# Nanobody design against MraZ

The target is the bacterial transcriptional regulator MraZ.

Target sequence: MLIGEYKHTLDPKKRLSLPSKWRKELGKKLVVTRGLDNCLFVYPLREWEKITEKIGQLPLGQADTRSFNRFFLSGAVEAEVDSVGRILVPDFLKDFATLGTNVVLAGIHNRIEIWDETKWIEYKRKIESQADALAEKLGEIGVL

Starting nanobody, numbered sequentially along the chain: EVQLVESGGGLVQAGGSLRLSCVASGIDIGMNIMAWYRQPPGNERDWVATIYAELTFYADSVKGRFTVSRDNAKNTLYLQMNSLEPEDTATYYCWDIMIDIWGQGTLVTVSS

Predicted starting complex, target first:
Amino acid sequence: MLIGEYKHTLDPKKRLSLPSKWRKELGKKLVVTRGLDNCLFVYPLREWEKITEKIGQLPLGQADTRSFNRFFLSGAVEAEVDSVGRILVPDFLKDFATLGTNVVLAGIHNRIEIWDETKWIEYKRKIESQADALAEKLGEIGVL
Amino acid sequence: EVQLVESGGGLVQAGGSLRLSCVASGIDIGMNIMAWYRQPPGNERDWVATIYAELTFYADSVKGRFTVSRDNAKNTLYLQMNSLEPEDTATYYCWDIMIDIWGQGTLVTVSS
Repeated sequence: MLIGEYKHTLDPKKRLSLPSKWRKELGKKLVVTRGLDNCLFVYPLREWEKITEKIGQLPLGQADTRSFNRFFLSGAVEAEVDSVGRILVPDFLKDFATLGTNVVLAGIHNRIEIWDETKWIEYKRKIESQADALAEKLGEIGVL
Repeated sequence: EVQLVESGGGLVQAGGSLRLSCVASGIDIGMNIMAWYRQPPGNERDWVATIYAELTFYADSVKGRFTVSRDNAKNTLYLQMNSLEPEDTATYYCWDIMIDIWGQGTLVTVSS
């Protein structure tokens, strides 16, 4: 299980070190793809294969399922973990996620998310304000 | 235990509207890829709609009439069905594609 939050840097050759405690679970071959909030998703190859198998059950005769498949699959790139535990982040994915030098790696169960550090801080601030509003609402109706 | 439970089905006249709900328990449906399917009487299950975060995709037969959405605070997936026609009569199922779990279904009957 991939859990935790790590601050790292993207080196000048656009390589990114992976936390050593995650390397055994990630394996040697990963898939890096576009995330949903201007971040990147990183899957172990075996997890990626499970997800794509289920997506392949959608009916290909429909235009929208083909559009979904193209959206989900076309942004994906296989990446190999080098001998010192780094992966290369291709330019188009770096640009999609607007990655600066400082990045955050977040473990989300079966994937890693790569965020620009500034965008990660903004995202967390949004989530904290939403959680505060929810907690207040739940307290008012006696749930908490 | 992970469960998906659909509700909101029933009998409605042609031209009418219904909103189906799929409430998840045991998991957070958040960003999961989820779908609605329907099974007309005596037929195979047909794909209706898919949602992935804020992106939505629809079968040609329902595009413009049906809207899929989710409310993460209620851990619920919705299917708003407008301008219903007799051929929309089916048992409607929700499916969490990421964990491969189906709901039990809810029956929608559209009478002329």

Nothing here is measured; every structure and every effect on binding is a computed prediction.

1. In terms of predicted binding, Ile97Arg makes the nanobody inferior to the starting design. The change puts a long, charged side chain in place of a hydrophobic one in CDR3. Neither version can be placed reliably on MraZ, so there are no contacts to explain the loss, and Ile97 stays.

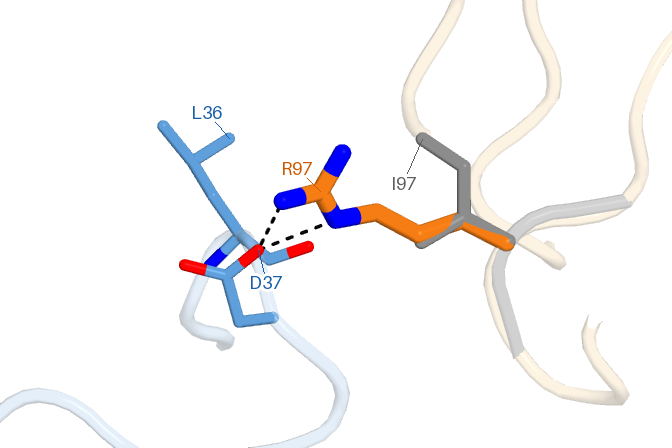
Ile97Arg near target Leu36 and Asp37, with the old binder laid onto the new pose, the old side chain gray, the new one orange and target residues blue. The close-ups each come from a single predicted structure, whose polar contacts are dashed; only those that persist from model to model count as bonds in the text.

2. The binder is next modified through Ile33Met, in CDR1, and its computed affinity falls. Methionine is more flexible than isoleucine, but the binding mode is uncertain both before and after, so no structural reason can be given. The starting design stands.

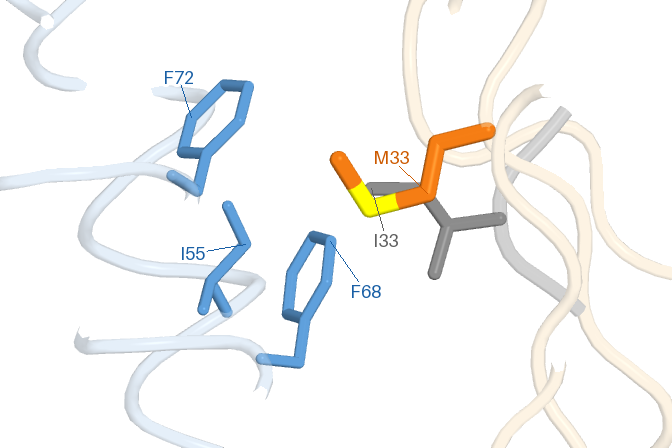
Ile33Met with target Ile55, Phe68 and Phe72.

3. Consider Met31Arg, also in CDR1, which greatly improves predicted binding. The nanobody now takes up a well-defined position. Its arginine forms salt bridges with target Asp37 and Glu113, hydrogen-bonds to the backbone of target Leu36, and lies against target Leu36, Phe41 and Trp115. This charge pairing, which methionine cannot offer, probably anchors the loop and outweighs any repulsion from nearby target Arg111. The change is carried forward.

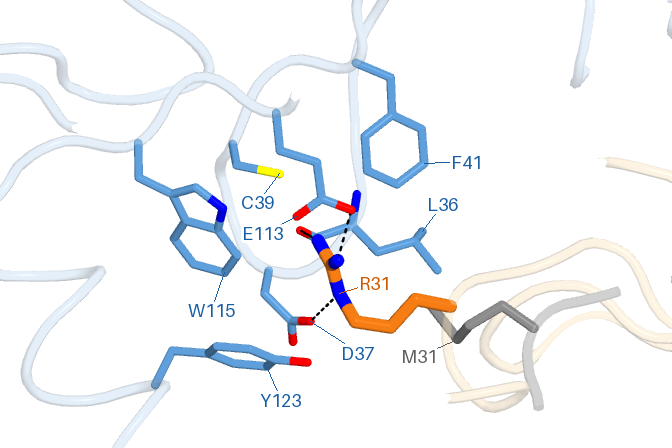
Met31Arg among target Leu36, Asp37, Phe41, Glu113 and Trp115.

4. For binding MraZ, Leu55Phe is expected to be far superior to the best design so far. Both side chains reach from CDR2 to target Phe71, but an aromatic ring may fit that partner more closely. The surroundings shift too: binder Trp47 and Phe57 leave target Thr65 and Ser67, respectively, for target Leu60, binder Ile97 reaches target Lys54, and binder Thr50 loses target Phe68. Some of the gain may come from this reseating. Phe55 is kept.

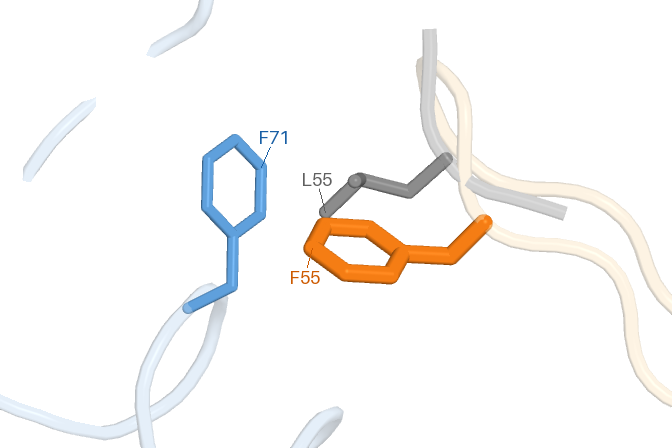
Leu55Phe beside target Phe71.

5. With Met98Phe in CDR3, modelled affinity falls sharply. The new residue keeps methionine's contact with target Phe72 and its backbone hydrogen bond to target Asn110, and it adds target Ile51. Binder Ile33, however, loses its hold on target Phe72. A rigid ring may crowd a spot where methionine can bend to fit, and Met98 stays.

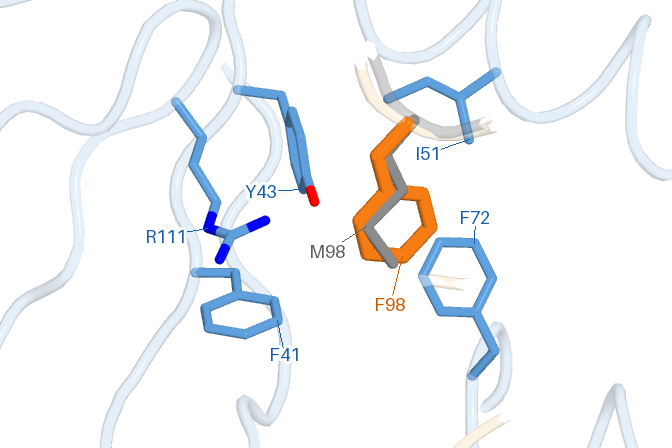
Met98Phe with target Phe41, Tyr43, Ile51, Phe72 and Arg111.

6. Take Tyr52Phe in CDR2, which worsens predicted binding. Without its hydroxyl, the ring still rests on target Leu36, Phe71 and Phe72 and now also meets target Phe68. These contacts do not account for the decline, and the change is not kept in this round.

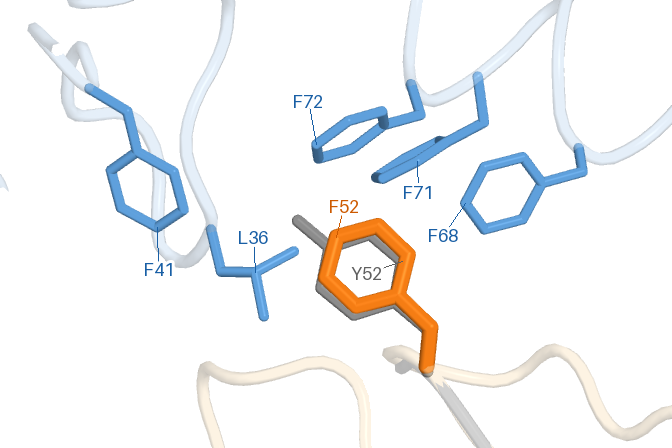
Tyr52Phe with target Leu36, Phe41, Phe68, Phe71 and Phe72.

7. In computed binding, Tyr52Phe/Ala53Gly/Thr56Ile, all in CDR2, makes the nanobody superior to the best design so far. Binder Phe52 retains the tyrosine's partners and adds target Phe41 and Phe68. Binder Gly53 only grazes target Leu36, where alanine met both Leu36 and Phe71, and position 56 has no lasting contact either way. Binder Phe55 gains target Ser67 and Phe68, and binder Arg31 regains target Trp115. Since Tyr52Phe alone is unfavorable, one or both companions must matter, perhaps with glycine letting the loop settle closer. All three are carried forward.

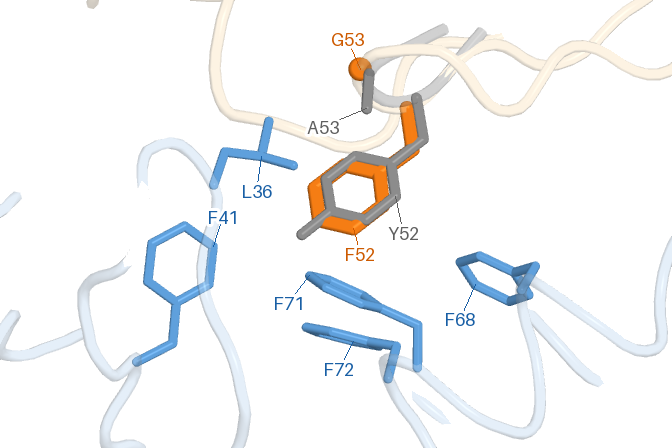
Tyr52Phe and Ala53Gly with target Leu36, Phe41, Phe68, Phe71 and Phe72.

8. When CDR3 is altered through Asp100His, predicted affinity falls. The aspartate lies against target Lys54 and forms a salt bridge with it. Histidine instead hydrogen-bonds to target Glu47 and leans on target Lys50, while the binder's framework Tyr37 loses target Leu58. The new contacts seem a poor exchange for the ion pair, and Asp100 remains.

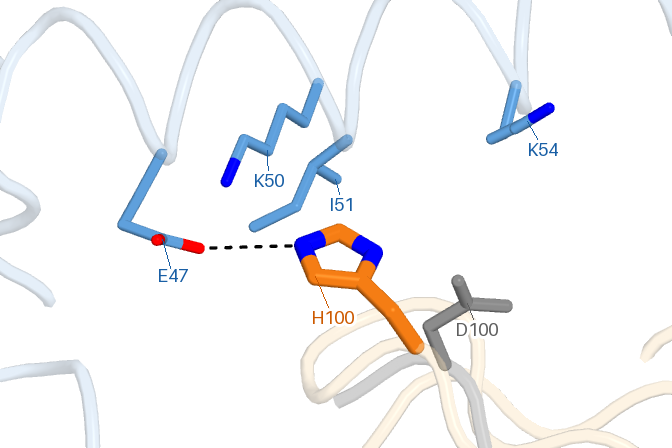
Asp100His with target Glu47, Lys50, Ile51 and Lys54.

9. Consider Ile33Thr/Phe57Tyr/Ile99Val, one change in each CDR, which makes modelled binding much worse. Binder Ile33 sits against target Ile55, Phe68 and Phe72, whereas threonine only brushes Phe68. Binder Tyr57 keeps target Leu60, Asp64 and Phe68 but loses Thr65, and binder Val99 still meets target His109. Binder Tyr37, Phe52 and Phe55 also give up some packing. A smaller, polar residue at 33 facing a hydrophobic patch is a plausible cause, though the effects cannot be separated. None of the changes is kept.

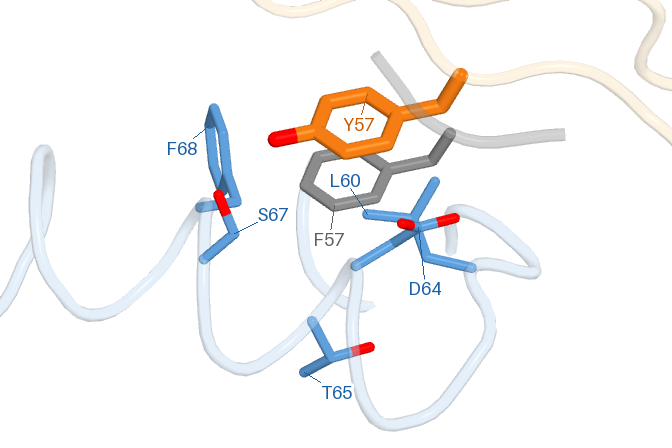
Phe57Tyr with target Leu60, Asp64, Thr65, Ser67 and Phe68.

10. As a partner for MraZ, the Phe57Val variant is predicted to be inferior to the best design so far. The CDR2 phenylalanine spans target Leu60, Asp64, Thr65 and Phe68, while valine reaches only Asp64. Binder Tyr37 also comes away from target Leu58. Valine appears too short to cover this surface, so Phe57 stays.

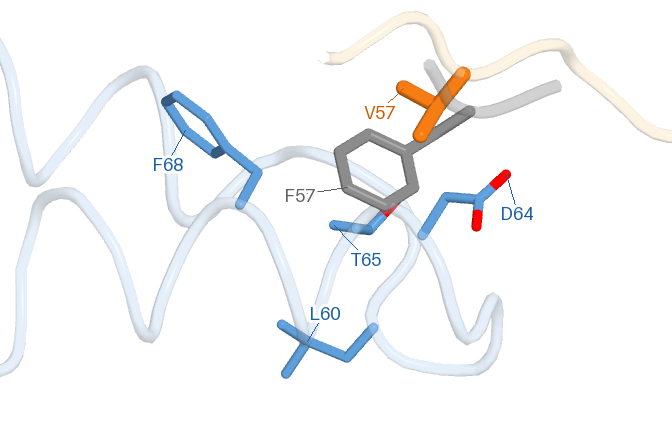
Phe57Val with target Leu60, Asp64, Thr65 and Phe68.

11. The binder is modified through Gly30Glu/Ile33Ala/Ile99Thr, and its expected affinity drops steeply. In CDR1, Gly30 only skims target Leu36, and glutamate brings a negative charge close to target Asp37. Alanine at 33 gives up the packing on target Ile55, Phe68 and Phe72, while Thr99 in CDR3 keeps target His109. Elsewhere, binder Arg31 gains a backbone hydrogen bond to target Arg111 and binder Ala73 meets target Leu134, but binder Ile97 and Met98 lose target Lys54 and Phe41, respectively. Repulsion and lost hydrophobic packing could both contribute, and the set is dropped.

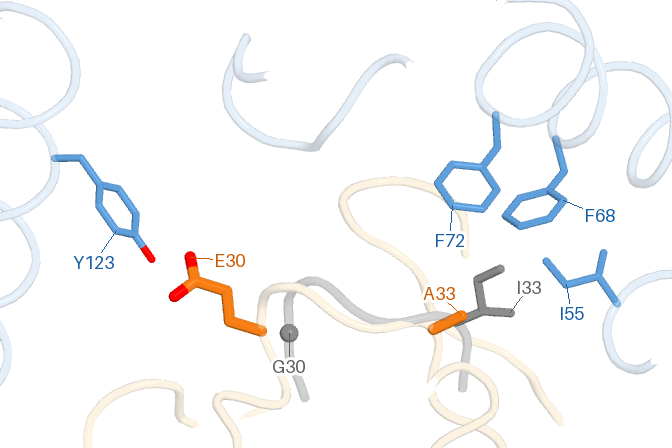
Ile33Ala and Gly30Glu with target Ile55, Phe68, Phe72 and Tyr123.

12. Now take Phe55Leu, a return to the starting residue, which greatly weakens predicted binding. Phenylalanine covers target Ser67, Phe68 and Phe71, whereas leucine retains only Phe71. Binder Ile33 loses target Ile55 and binder Phe57 loses target Thr65, and new contacts from binder Trp47, Thr50 and Tyr58 evidently do not compensate. Together with round 4, this suggests that the ring helps seat the surrounding interface. Phe55 is retained.

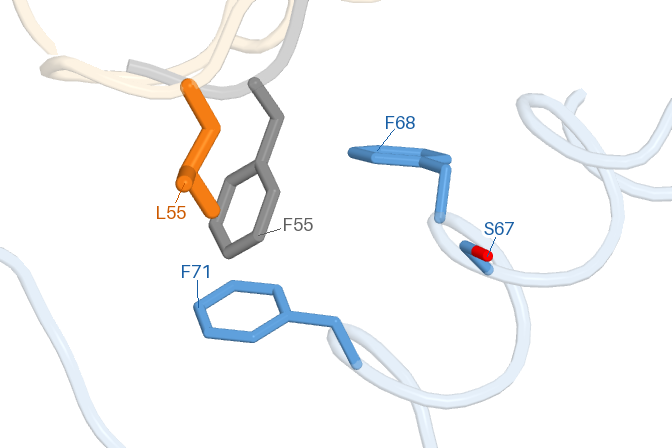
Phe55Leu with target Ser67, Phe68 and Phe71.

13. In terms of modelled binding, Asp100Pro leaves the nanobody far inferior to the best design so far. Proline loses the salt bridge to target Lys54 and makes no persistent contact of its own. Binder Ile97 and Met98 find new contacts, but in CDR1, Ile27, Arg31 and Ile33 part from target His109, Trp115 and Ile55, respectively. Proline's constrained backbone may reshape CDR3 and disturb the neighboring loop. The change is discarded.

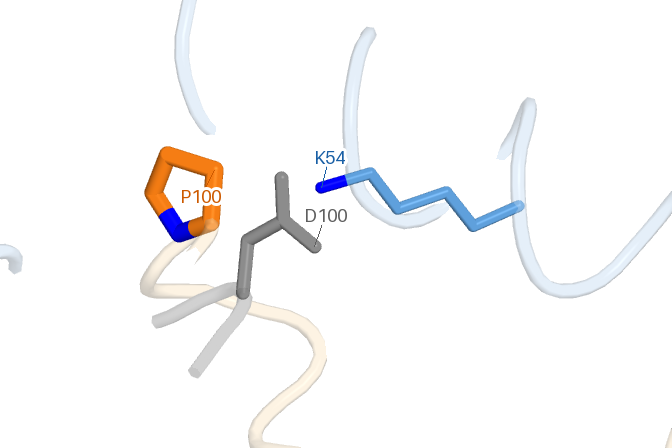
Asp100Pro beside target Lys54.

14. With Asp100Ser, computed affinity falls. Serine hydrogen-bonds to target Lys54 but has no charge to pair with it. Binder Asp28 gains a hydrogen bond to target Tyr123, while binder Ile33 loses target Phe72. Histidine, proline and serine all remove the salt bridge and all fare worse, which points to the value of the negative charge. Asp100 stays.

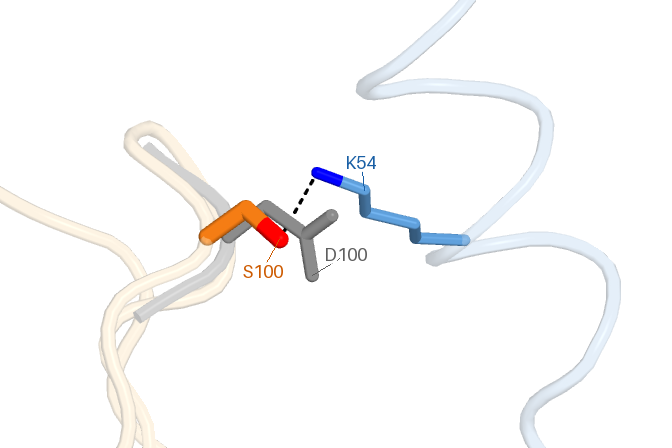
Asp100Ser beside target Lys54.

15. Consider Phe57Leu, which is expected to worsen binding. Leucine holds target Asp64 and Thr65 but misses the hydrophobic Leu60 and Phe68. Binder Tyr58 gains a backbone hydrogen bond to target Gln62, and binder Tyr37 loses target Leu58. As with valine, an aliphatic side chain seems to lack the reach of the ring, and Phe57 is kept.

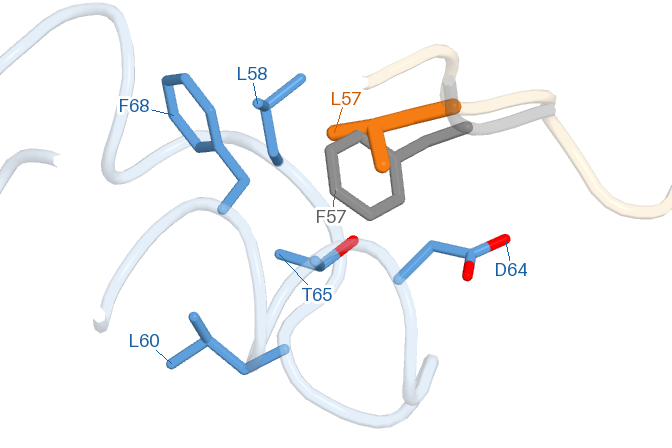
Phe57Leu with target Leu58, Leu60, Asp64, Thr65 and Phe68.

16. For predicted binding, Phe55Val makes the nanobody far inferior to the best design so far. Valine has no stable contact where the ring meets target Ser67, Phe68 and Phe71. Binder Ile27, Tyr37 and Met98 also lose target His109, Leu58 and Phe41, respectively. Like the leucine result, this suggests that position 55 needs a broad side chain as well as a hydrophobic one. The change is not kept.

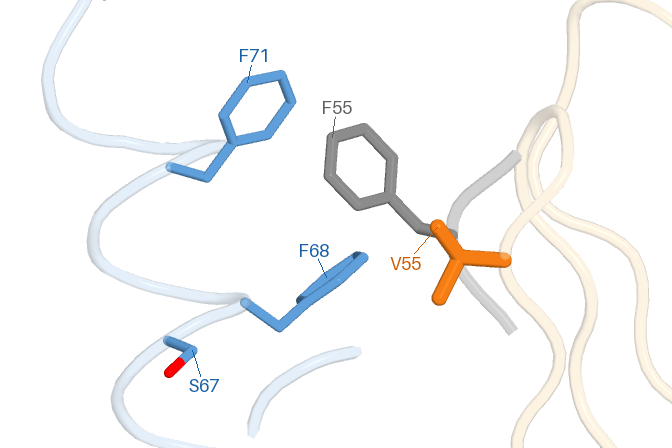
Phe55Val with target Ser67, Phe68 and Phe71.

The best design overall comes from round 7 and carries Met31Arg/Tyr52Phe/Ala53Gly/Leu55Phe/Thr56Ile. It is predicted to bind far better than the starting nanobody, and its interface is modelled with confidence.

Final sequence: EVQLVESGGGLVQAGGSLRLSCVASGIDIGRNIMAWYRQPPGNERDWVATIFGEFIFYADSVKGRFTVSRDNAKNTLYLQMNSLEPEDTATYYCWDIMIDIWGQGTLVTVSS

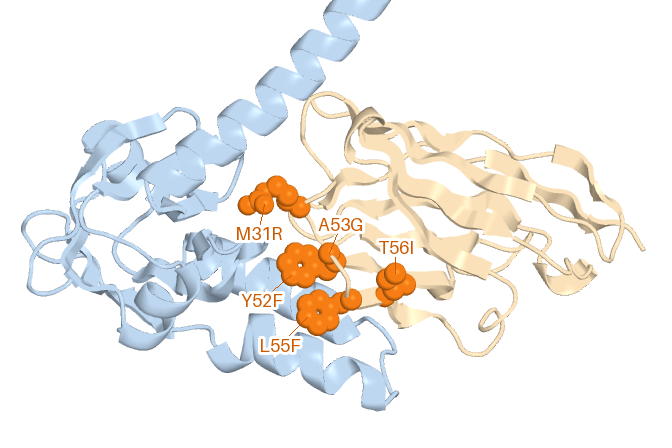
The final complex, with MraZ pale blue, the nanobody pale orange and the side chains that differ from the start as orange spheres.

The predictions favor a binder that covers the hydrophobic surface around MraZ Phe68, Phe71 and Phe72 with aromatic rings from CDR2. Phenylalanine at binder position 55 has the clearest support, since leucine and valine both fare far worse. Phenylalanine is also preferred at 57, where it stretches from target Phe68 to Leu60. Binder Phe52 lies among the same target rings, but it is favored only in the company of Gly53 and Ile56, whose separate contributions are unknown.

Beside these rings, the models prefer hydrophobic but nonaromatic side chains: isoleucine at binder position 33 and flexible methionine at 98. Binder Tyr37, Trp47 and Ile97 cover the target loop from Leu58 to Leu60, and binder Ile27 and Ile99 meet target His109, although the rounds say less about what these positions need. Charge is favored where it has a partner, with arginine at binder position 31 facing target Asp37 and Glu113, and aspartate at 100 facing target Lys54.

On the binder, the predictions argue against shrinking the rings at 55 or 57, putting a ring at 98, and removing the acid at 100, especially for proline. Small or polar residues at 33 and an acid at 30 also look unfavorable, though that evidence comes only from combined changes.